# Engineering a minibinder against a Bradyrhizobium PC4 domain protein

The target was the transcriptional coactivator p15 (PC4) C-terminal domain-containing protein from Bradyrhizobium.

Target sequence: MAVTKSNAISNAPLDLLPVEVAKLWKSPRNRKQTIVIAIKHYEGHTFLDCRMFGTNEQGQSVPTQRGVTVGIARLPEFAAGVAKALAKARELGLIAEDAQ

Starting binder sequence: SLKEVLEALRELFEELVRTAKTGKFDEKVMLKHAEKAADALIKAGLMKEKKKKLFEKQMLELGEELSKMPKNMDFNKMSFIISSFVQRIKNLSN

Backbone model:
Amino acid sequence: MAVTKSNAISNAPLDLLPVEVAKLWKSPRNRKQTIVIAIKHYEGHTFLDCRMFGTNEQGQSVPTQRGVTVGIARLPEFAAGVAKALAKARELGLIAEDAQ
Amino acid sequence: SLKEVLEALRELFEELVRTAKTGKFDEKVMLKHAEKAADALIKAGLMKEKKKKLFEKQMLELGEELSKMPKNMDFNKMSFIISSFVQRIKNLSN
């Protein structure tokens, strides 16, 4: 028990540093909110985090409770799902073409 | 020193997690941990002294917010705690 607890968080502050992969505005009209995609670690688990960030009263970017996590082993499935959604959106004509 | 910073940050993070798990916000305990972490960051040159009160305020606000969330701990909630902790340190340090 104590050894497992110690090993799980012995380097906690350094292990908490996310690897930010992508950041996108929620929309062109709302650049104060962003979706931040990062790889995170906790208690021996590695996972993807897709999280909404907002702006606090000091004008600083801060995370919100709105987010989803995907275990790293499931990341290929998640990426394939997003790729399929993109392909479907194009098939349905929902993504604007440059000719517009 | 870096060792002193990392230990103080670990203790503060653990108190945030404890607050989230129990739903019980102990303001005095949280403030002591936040003050120790701020002092360590300032001593190491990683944060300016003028940011100390804001750092403490933001950690207390985070602790209170965590105490109001459902107490069950899943990865989404842990990710929120991690993001909240790390981002506030990034926002306030050099």

Every structure and every effect on binding described here came from computation, not from experiment.

## Step 1: p.Leu6Ser

Leu6, in the binder's first helix, rested against the target loop residues Pro13 and Leu14. There was reason to expect that p.Leu6Ser made binding neither stronger nor weaker, so the starting design remained the parent. Serine instead met target Asn11 and hydrogen-bonded to its backbone, a polar gain that may have offset the lost hydrophobic packing.

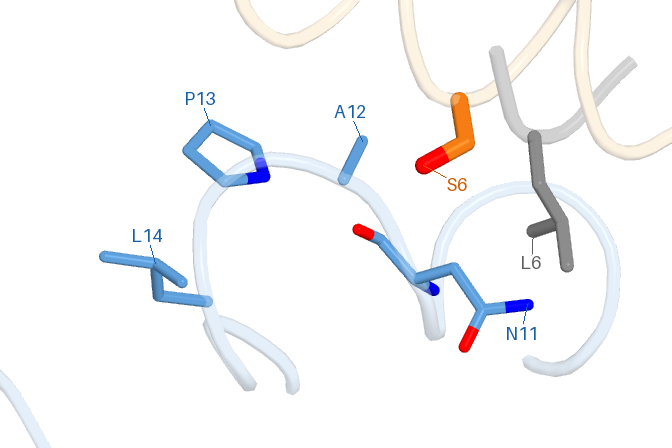
The p.Leu6Ser site, with the old side chain in gray, the new one in orange, and target Asn11, Ala12, Pro13 and Leu14 in blue. These views use one predicted model apiece and draw its polar contacts as dashes; the text counts only contacts that most of the models share.

## Step 2: p.Met78Lys

Met78, in binder helix 4, lay against target Tyr42. On this prediction, p.Met78Lys would make binding no different, and it was not kept. Lysine preserved the tyrosine contact and formed a salt bridge with target Glu43. The cost of desolvating those charges, or the loss of binder Ser79's backbone hydrogen bond to target Lys40, may have cancelled any benefit.

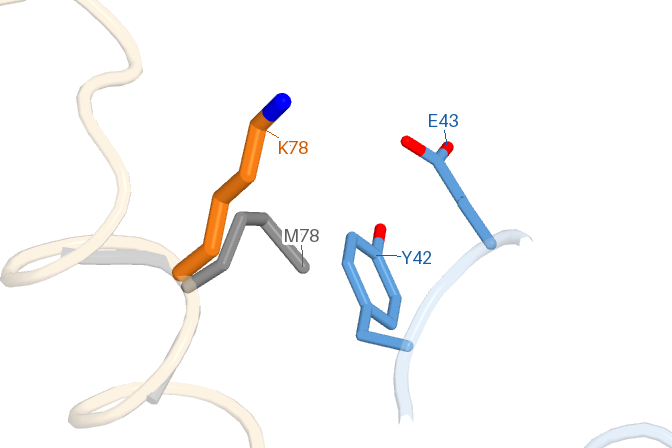
The p.Met78Lys mutation beside target Tyr42 and Glu43.

## Step 3: p.Phe80Tyr

The mutation p.Phe80Tyr added a hydroxyl to a helix 4 ring that contacted target Thr64 and Gln65. The predicted outcome for binding was a decline, and the parent stood. Tyrosine kept these neighbors and reached target Pro63, while binder Leu6 lost target Pro13. The local contacts did not explain the decline.

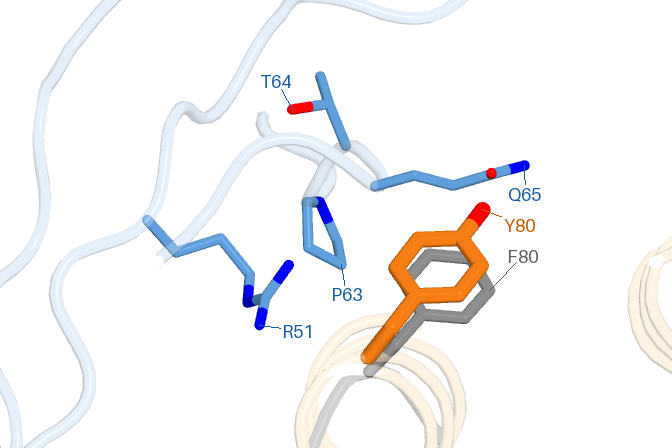
The p.Phe80Tyr mutation among target Arg51, Pro63, Thr64 and Gln65.

## Step 4: p.Leu6Met

Binder Leu6, still next to target Pro13 and Leu14, was changed to methionine. For the p.Leu6Met variant, the computed strength of binding persisted, and leucine stayed. Methionine touched the same residues, suggesting that one hydrophobic side chain had simply stood in for another.

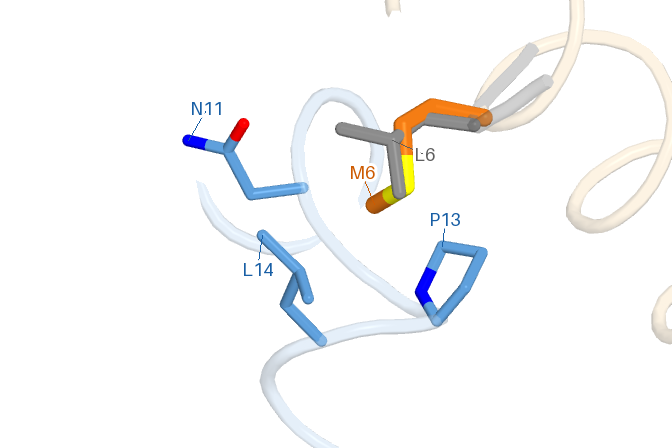
The p.Leu6Met mutation near target Asn11, Pro13 and Leu14.

## Step 5: p.Phe75Asn

Phe75, in binder helix 4, leaned on target His45. The model suggested that p.Phe75Asn left affinity where it was, and the parent was unchanged. Asparagine contacted target Thr69 instead, and binder Asn76 gained a hydrogen bond to the backbone of target Gln65. The aromatic contact with histidine thus appeared replaceable.

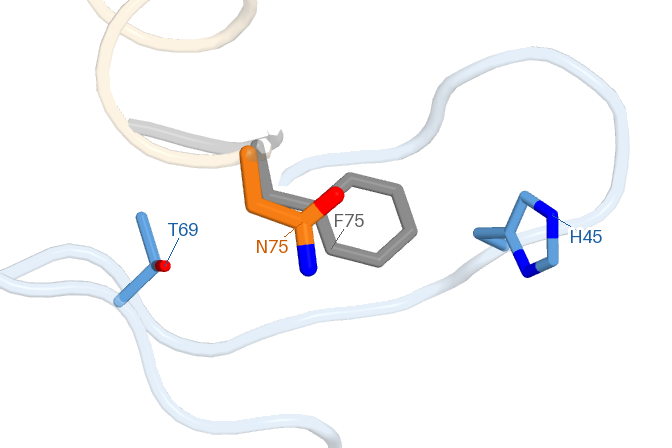
The p.Phe75Asn mutation with target His45 and Thr69.

## Step 6: p.Phe75Glu

The same binder phenylalanine, adjoining target His45, was next replaced by glutamate. There was reason to expect that p.Phe75Glu made binding stronger, and this variant became the parent. Glu75 packed against target Phe47 and Thr69 and hydrogen-bonded to the threonine. Being longer than asparagine, it could plausibly lay its methylene groups against the ring while its carboxylate reached the hydroxyl.

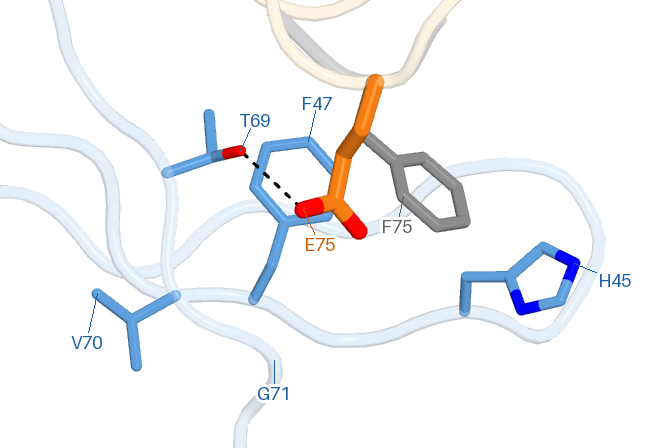
The p.Phe75Glu mutation amid target His45, Phe47 and Thr69.

## Step 7: p.Met69Ile + p.Ser79Ala + p.Ile82Thr

Binder loop residue Met69 touched target Gln65. In helix 4, Ser79 hydrogen-bonded to target Lys40 and Asp49 and adjoined Phe47, while Ile82 met target Tyr42. On this prediction, p.Met69Ile + p.Ser79Ala + p.Ile82Thr would make binding weaker, and the set was dropped.

Ile69 kept its contact, Ala79 retained only target Phe47, and Thr82 switched to target Leu16. Lost hydrogen bonds or reduced hydrophobic surface could have contributed, but no single mutation could be blamed.

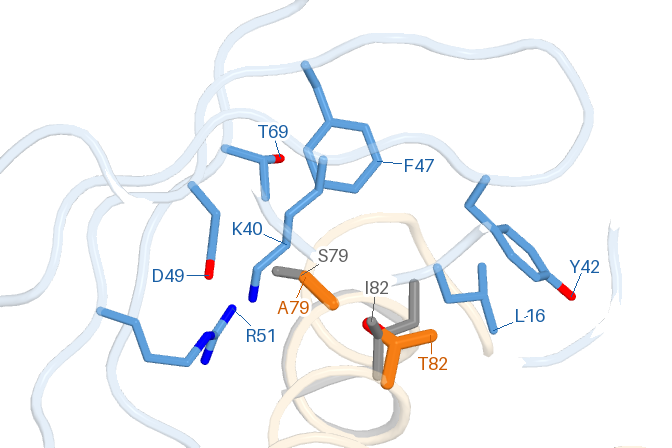
The p.Ser79Ala + p.Ile82Thr mutations with target Leu16, Lys40, Tyr42, Phe47 and Asp49.

## Step 8: p.Phe80Tyr

The mutation p.Phe80Tyr was now made in the Glu75 parent, where Phe80 still lay against target Thr64 and Gln65. The modelled outcome was a decline in binding, so phenylalanine stayed. Tyrosine again reached target Pro63, but binder Gln58 lost its hydrogen bond to target Gln60, and binder Val86 left target Leu16. In this parent, accommodating the hydroxyl may have disturbed contacts elsewhere.

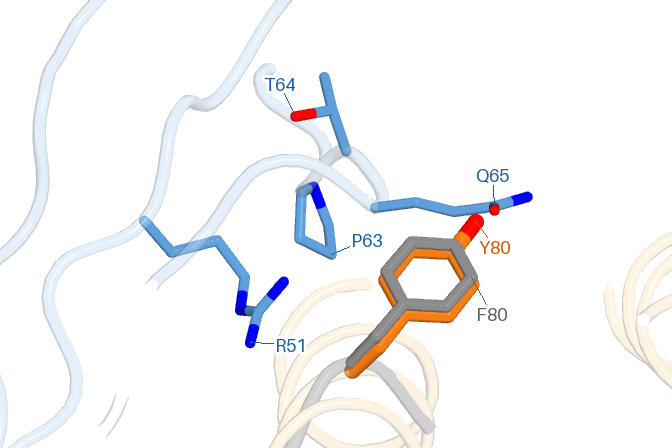
The p.Phe80Tyr mutation beside target Arg51, Pro63, Thr64 and Gln65.

## Step 9: p.Lys57Gln

Lys57, in binder helix 3, only grazed target Glu57 and Gln58. For the p.Lys57Gln variant, predicted binding strength shrank, and lysine was retained. Glutamine made no lasting contact with the target. Removing a positive charge near the target's glutamate may have cost electrostatic attraction, which does not require close packing.

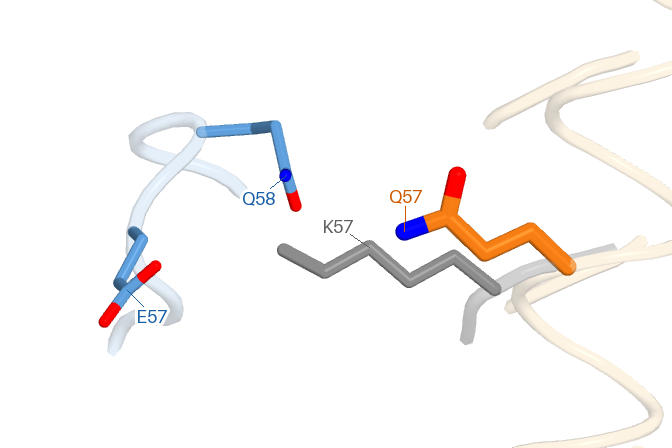
The p.Lys57Gln mutation near target Glu57 and Gln58.

## Step 10: p.Met69Gln

Binder Met69 reached from its loop to target Gln65. The model suggested that p.Met69Gln left affinity lower than before, and the mutation was discarded. Glutamine hardly met that partner, and binder helix 3 lost contacts with target Gln58 and Gln60. Methionine's nonpolar packing probably helped to seat this side of the binder.

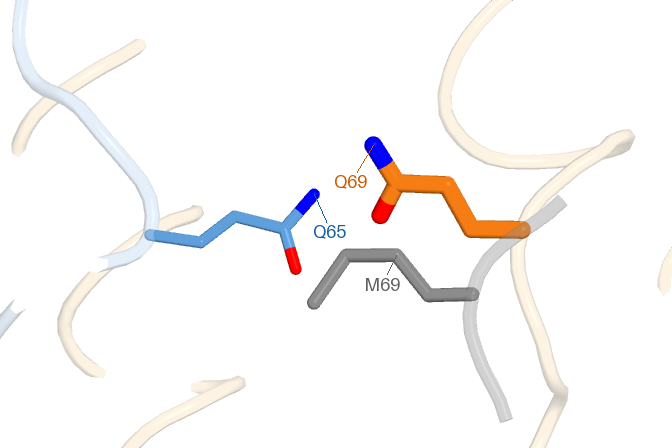
The p.Met69Gln mutation next to target Gln65.

## Step 11: p.Phe80Met

Binder Phe80, against target Thr64 and Gln65, was exchanged for methionine. There was reason to expect that p.Phe80Met made binding much weaker, and the parent stood. Methionine kept only the Gln65 contact, while binder Leu54 and Gln58 lost their hold on the target. A broad, rigid ring apparently supported the interface in a way that a flexible chain could not.

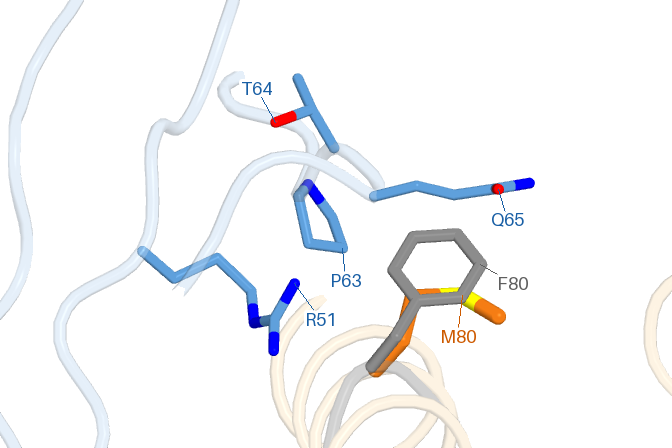
The p.Phe80Met mutation among target Arg51, Pro63, Thr64 and Gln65.

## Step 12: p.Ser84Tyr

Ser84, in binder helix 4, made only glancing contact with target Pro63. On this prediction, p.Ser84Tyr would make binding weaker, so serine stayed. Tyrosine did pack against the proline, but binder Leu54 and Gln58 both lost target Gln58, and binder Val86 lost target Leu16. The added bulk may have improved local packing at the expense of the wider fit.

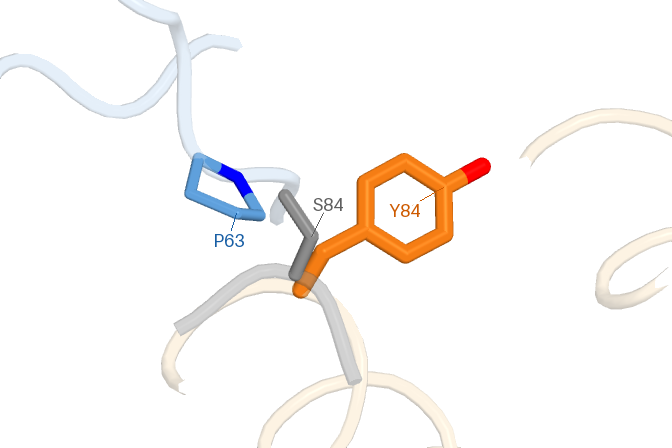
The p.Ser84Tyr mutation beside target Pro63.

## Step 13: p.Phe13Trp

The mutation p.Phe13Trp enlarged a helix 1 side chain that touched target Leu16 and Tyr42. The predicted outcome for binding was an improvement, and Trp13 joined Glu75 in the parent. Tryptophan kept the same partners, while binder Ile82 gained target Pro18 and binder Val86 lost target Leu16. The larger indole ring probably covered this hydrophobic patch more fully.

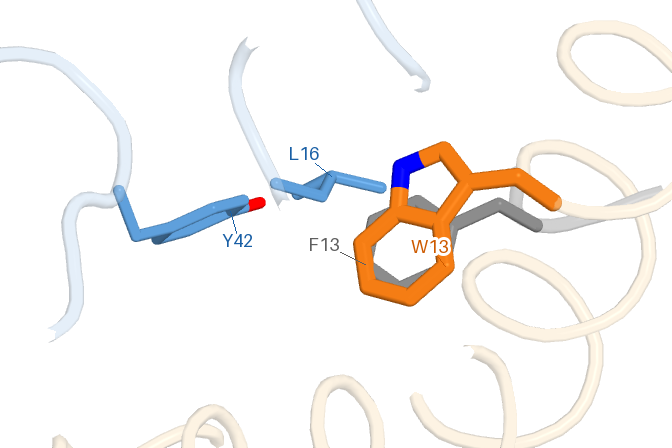
The p.Phe13Trp mutation with target Leu16 and Tyr42.

## Step 14: p.Ser79Ala

Binder Ser79, hydrogen-bonded to target Lys40 and Asp49 and touching Phe47, was now mutated alone. For the p.Ser79Ala variant, computed binding strength held steady, and the parent was kept. Alanine preserved the backbone bond to target Lys40 and sat against Phe47 and Asp49. The hydroxyl therefore seemed dispensable here, hinting that the decline in step 7 involved the other mutations, although the parent had since changed.

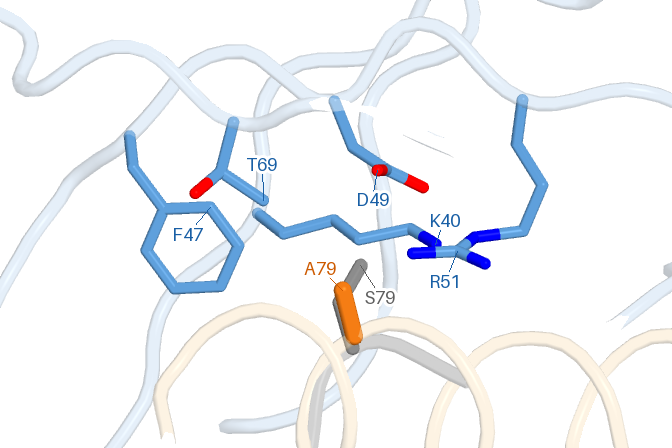
The p.Ser79Ala mutation amid target Lys40, Phe47 and Asp49.

## Step 15: p.Glu65Tyr + p.Glu75Leu + p.Asn91Arg

Glu65, in binder helix 3, hydrogen-bonded to target Gln65. In helix 4, Glu75 engaged target Phe47 and Thr69, and Asn91 met target Gln60 and the Ser61 backbone. The model suggested that p.Glu65Tyr + p.Glu75Leu + p.Asn91Arg left affinity far lower than before, and none was carried forward.

Tyr65 and Arg91 kept their predecessors' contacts, whereas Leu75 added packing with target Tyr42 but could not hydrogen-bond to Thr69. The binder also shifted on the target, shedding contacts from helices 1 and 3. Either the missing bond or the bulkier side chains might have been responsible.

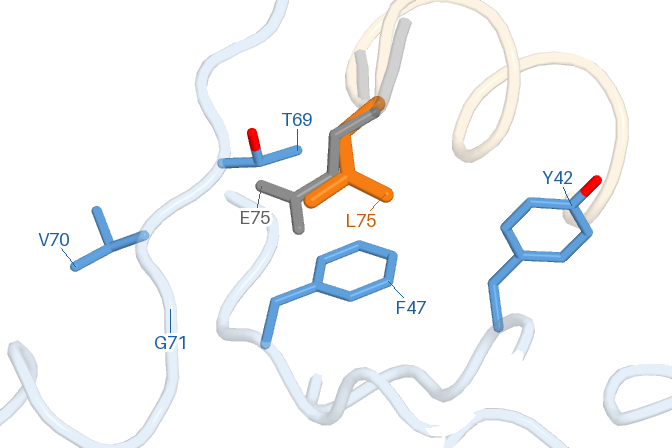
The p.Glu75Leu mutation near target Tyr42, Phe47 and Thr69.

## Step 16: p.Leu54Glu

Leu54, in binder helix 3, rested on target Gln58. There was reason to expect that p.Leu54Glu made binding weaker, and leucine remained. Glutamate scarcely reached that residue, which also lost its hydrogen bond with the binder's own Gln58. A charged group that favors water was probably a poor substitute for leucine's nonpolar surface.

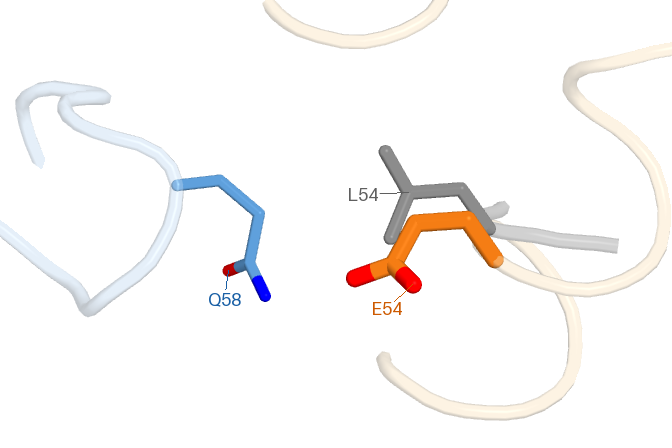
The p.Leu54Glu mutation beside target Gln58.

## Step 17: p.Lys21Arg

Lys21, in binder helix 1, had no persistent contact with the target. On this prediction, p.Lys21Arg would make binding no different, and it was not adopted. Arginine also stayed clear of the target, so this charge-conserving exchange presumably had little to act on.

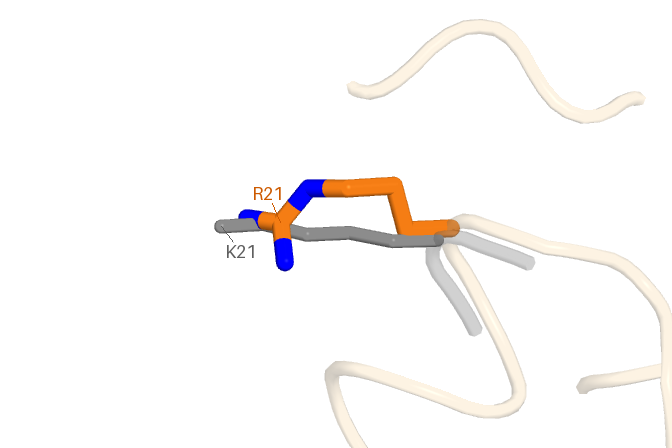
The p.Lys21Arg mutation, with no target residue near enough to be drawn.

## Step 18: p.Leu6Ser + p.Phe80Tyr + p.Leu92Asn

The binder next received p.Leu6Ser + p.Phe80Tyr + p.Leu92Asn. In the parent, Leu6 touched target Leu14, Phe80 lay along target Pro63, Thr64 and Gln65, and Leu92, in helix 4, just brushed target Gln60. The predicted outcome for binding was an improvement, and all three mutations entered the parent.

Ser6 hydrogen-bonded to the backbone and side chain of target Asn11, Tyr80 kept the ring's partners, and Asn92 hydrogen-bonded to target Gln60. Binder Trp13 moved from target Leu16 to Pro13 and Leu14. The new polar contacts near both ends of the binder offered a plausible reason. However, p.Leu92Asn was never tested alone, and in earlier parents p.Leu6Ser had been neutral and p.Phe80Tyr unfavorable, so the credit belonged to the combination.

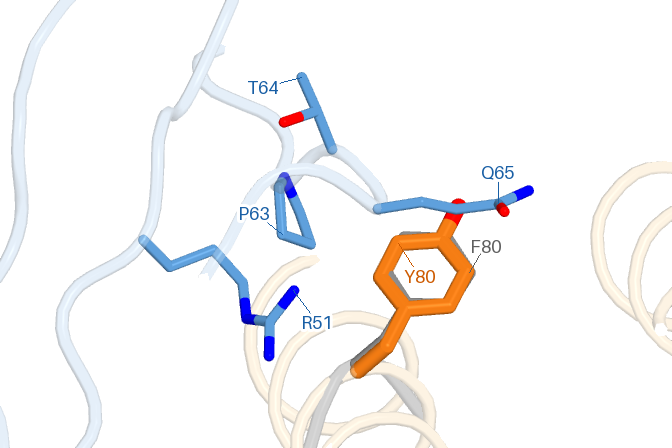
The p.Phe80Tyr mutation with target Arg51, Pro63, Thr64 and Gln65.

## Step 19: p.Arg10Leu + p.Gln58Asn + p.Glu75Phe

Arg10, in binder helix 1, adjoined target Pro13, binder Gln58 hydrogen-bonded to target Gln60, and binder Glu75 engaged target Phe47 and Thr69. For the p.Arg10Leu + p.Gln58Asn + p.Glu75Phe variant, modelled binding strength shrank sharply, and the parent was retained.

Leu10 kept the proline contact, but the shorter Asn58 no longer held the target, and Phe75 returned to target His45. The lost hydrogen bonds to target Gln60 and Thr69 were likely contributors, though their effects could not be separated.

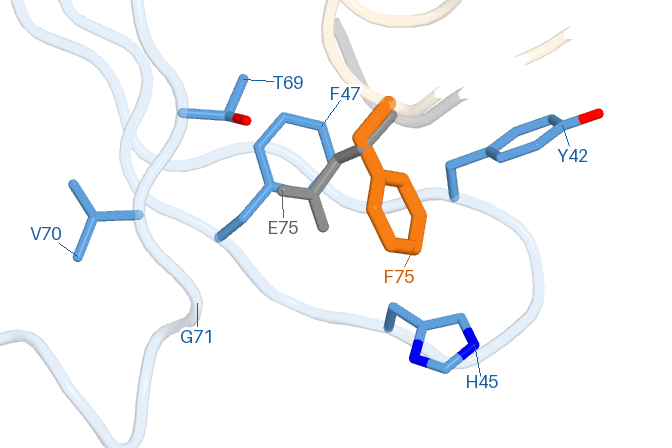
The p.Glu75Phe mutation among target Tyr42, His45, Phe47 and Thr69.

## The final design and what the target favored

The best design was the parent established in step 18, carrying p.Leu6Ser + p.Phe13Trp + p.Phe75Glu + p.Phe80Tyr + p.Leu92Asn. Its predicted binding was far better than that of the starting design, and its interface was modelled with confidence.

Final binder sequence: SLKEVSEALRELWEELVRTAKTGKFDEKVMLKHAEKAADALIKAGLMKEKKKKLFEKQMLELGEELSKMPKNMDENKMSYIISSFVQRIKNNSN

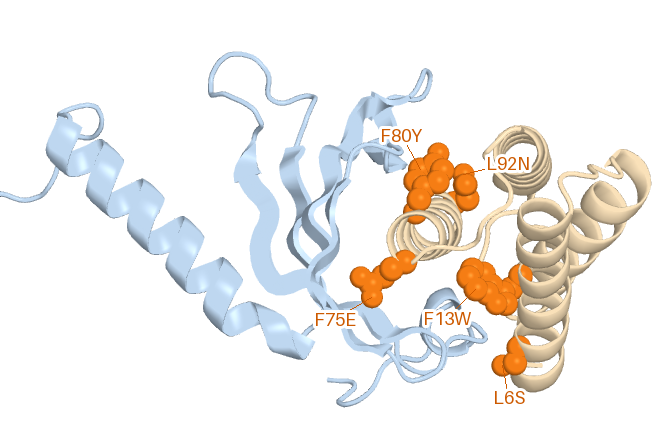
The whole final complex, with the target in pale blue, the binder in pale orange, and side chains that differ from the start as orange spheres.

In the model, binder helix 4 carried much of the interface, with Asn76, Ser79 and Ser83 hydrogen-bonding to the charged strand surface formed by target Lys40, Asp49 and Arg51. The predictions favored glutamate at binder position 75, where it could both pack and hydrogen-bond, and tryptophan at position 13, against the target's hydrophobic residues. Position 80 called for an aromatic ring, with phenylalanine preferred in single comparisons and tyrosine accepted only alongside Ser6 and Asn92, which bonded to target Asn11 and Gln60. Position 79 tolerated either serine or alanine.

Facing the target stretch from Glu57 to Gln65, the predictions favored nonpolar side chains at binder positions 54 and 69, a positive charge at 57, a small residue at 84 and, less certainly, glutamine's reach at 58. They argued against making the nonpolar sites polar, removing the ring at 80 or adding bulk at 84, each of which loosened helix 3's modelled contacts with the target.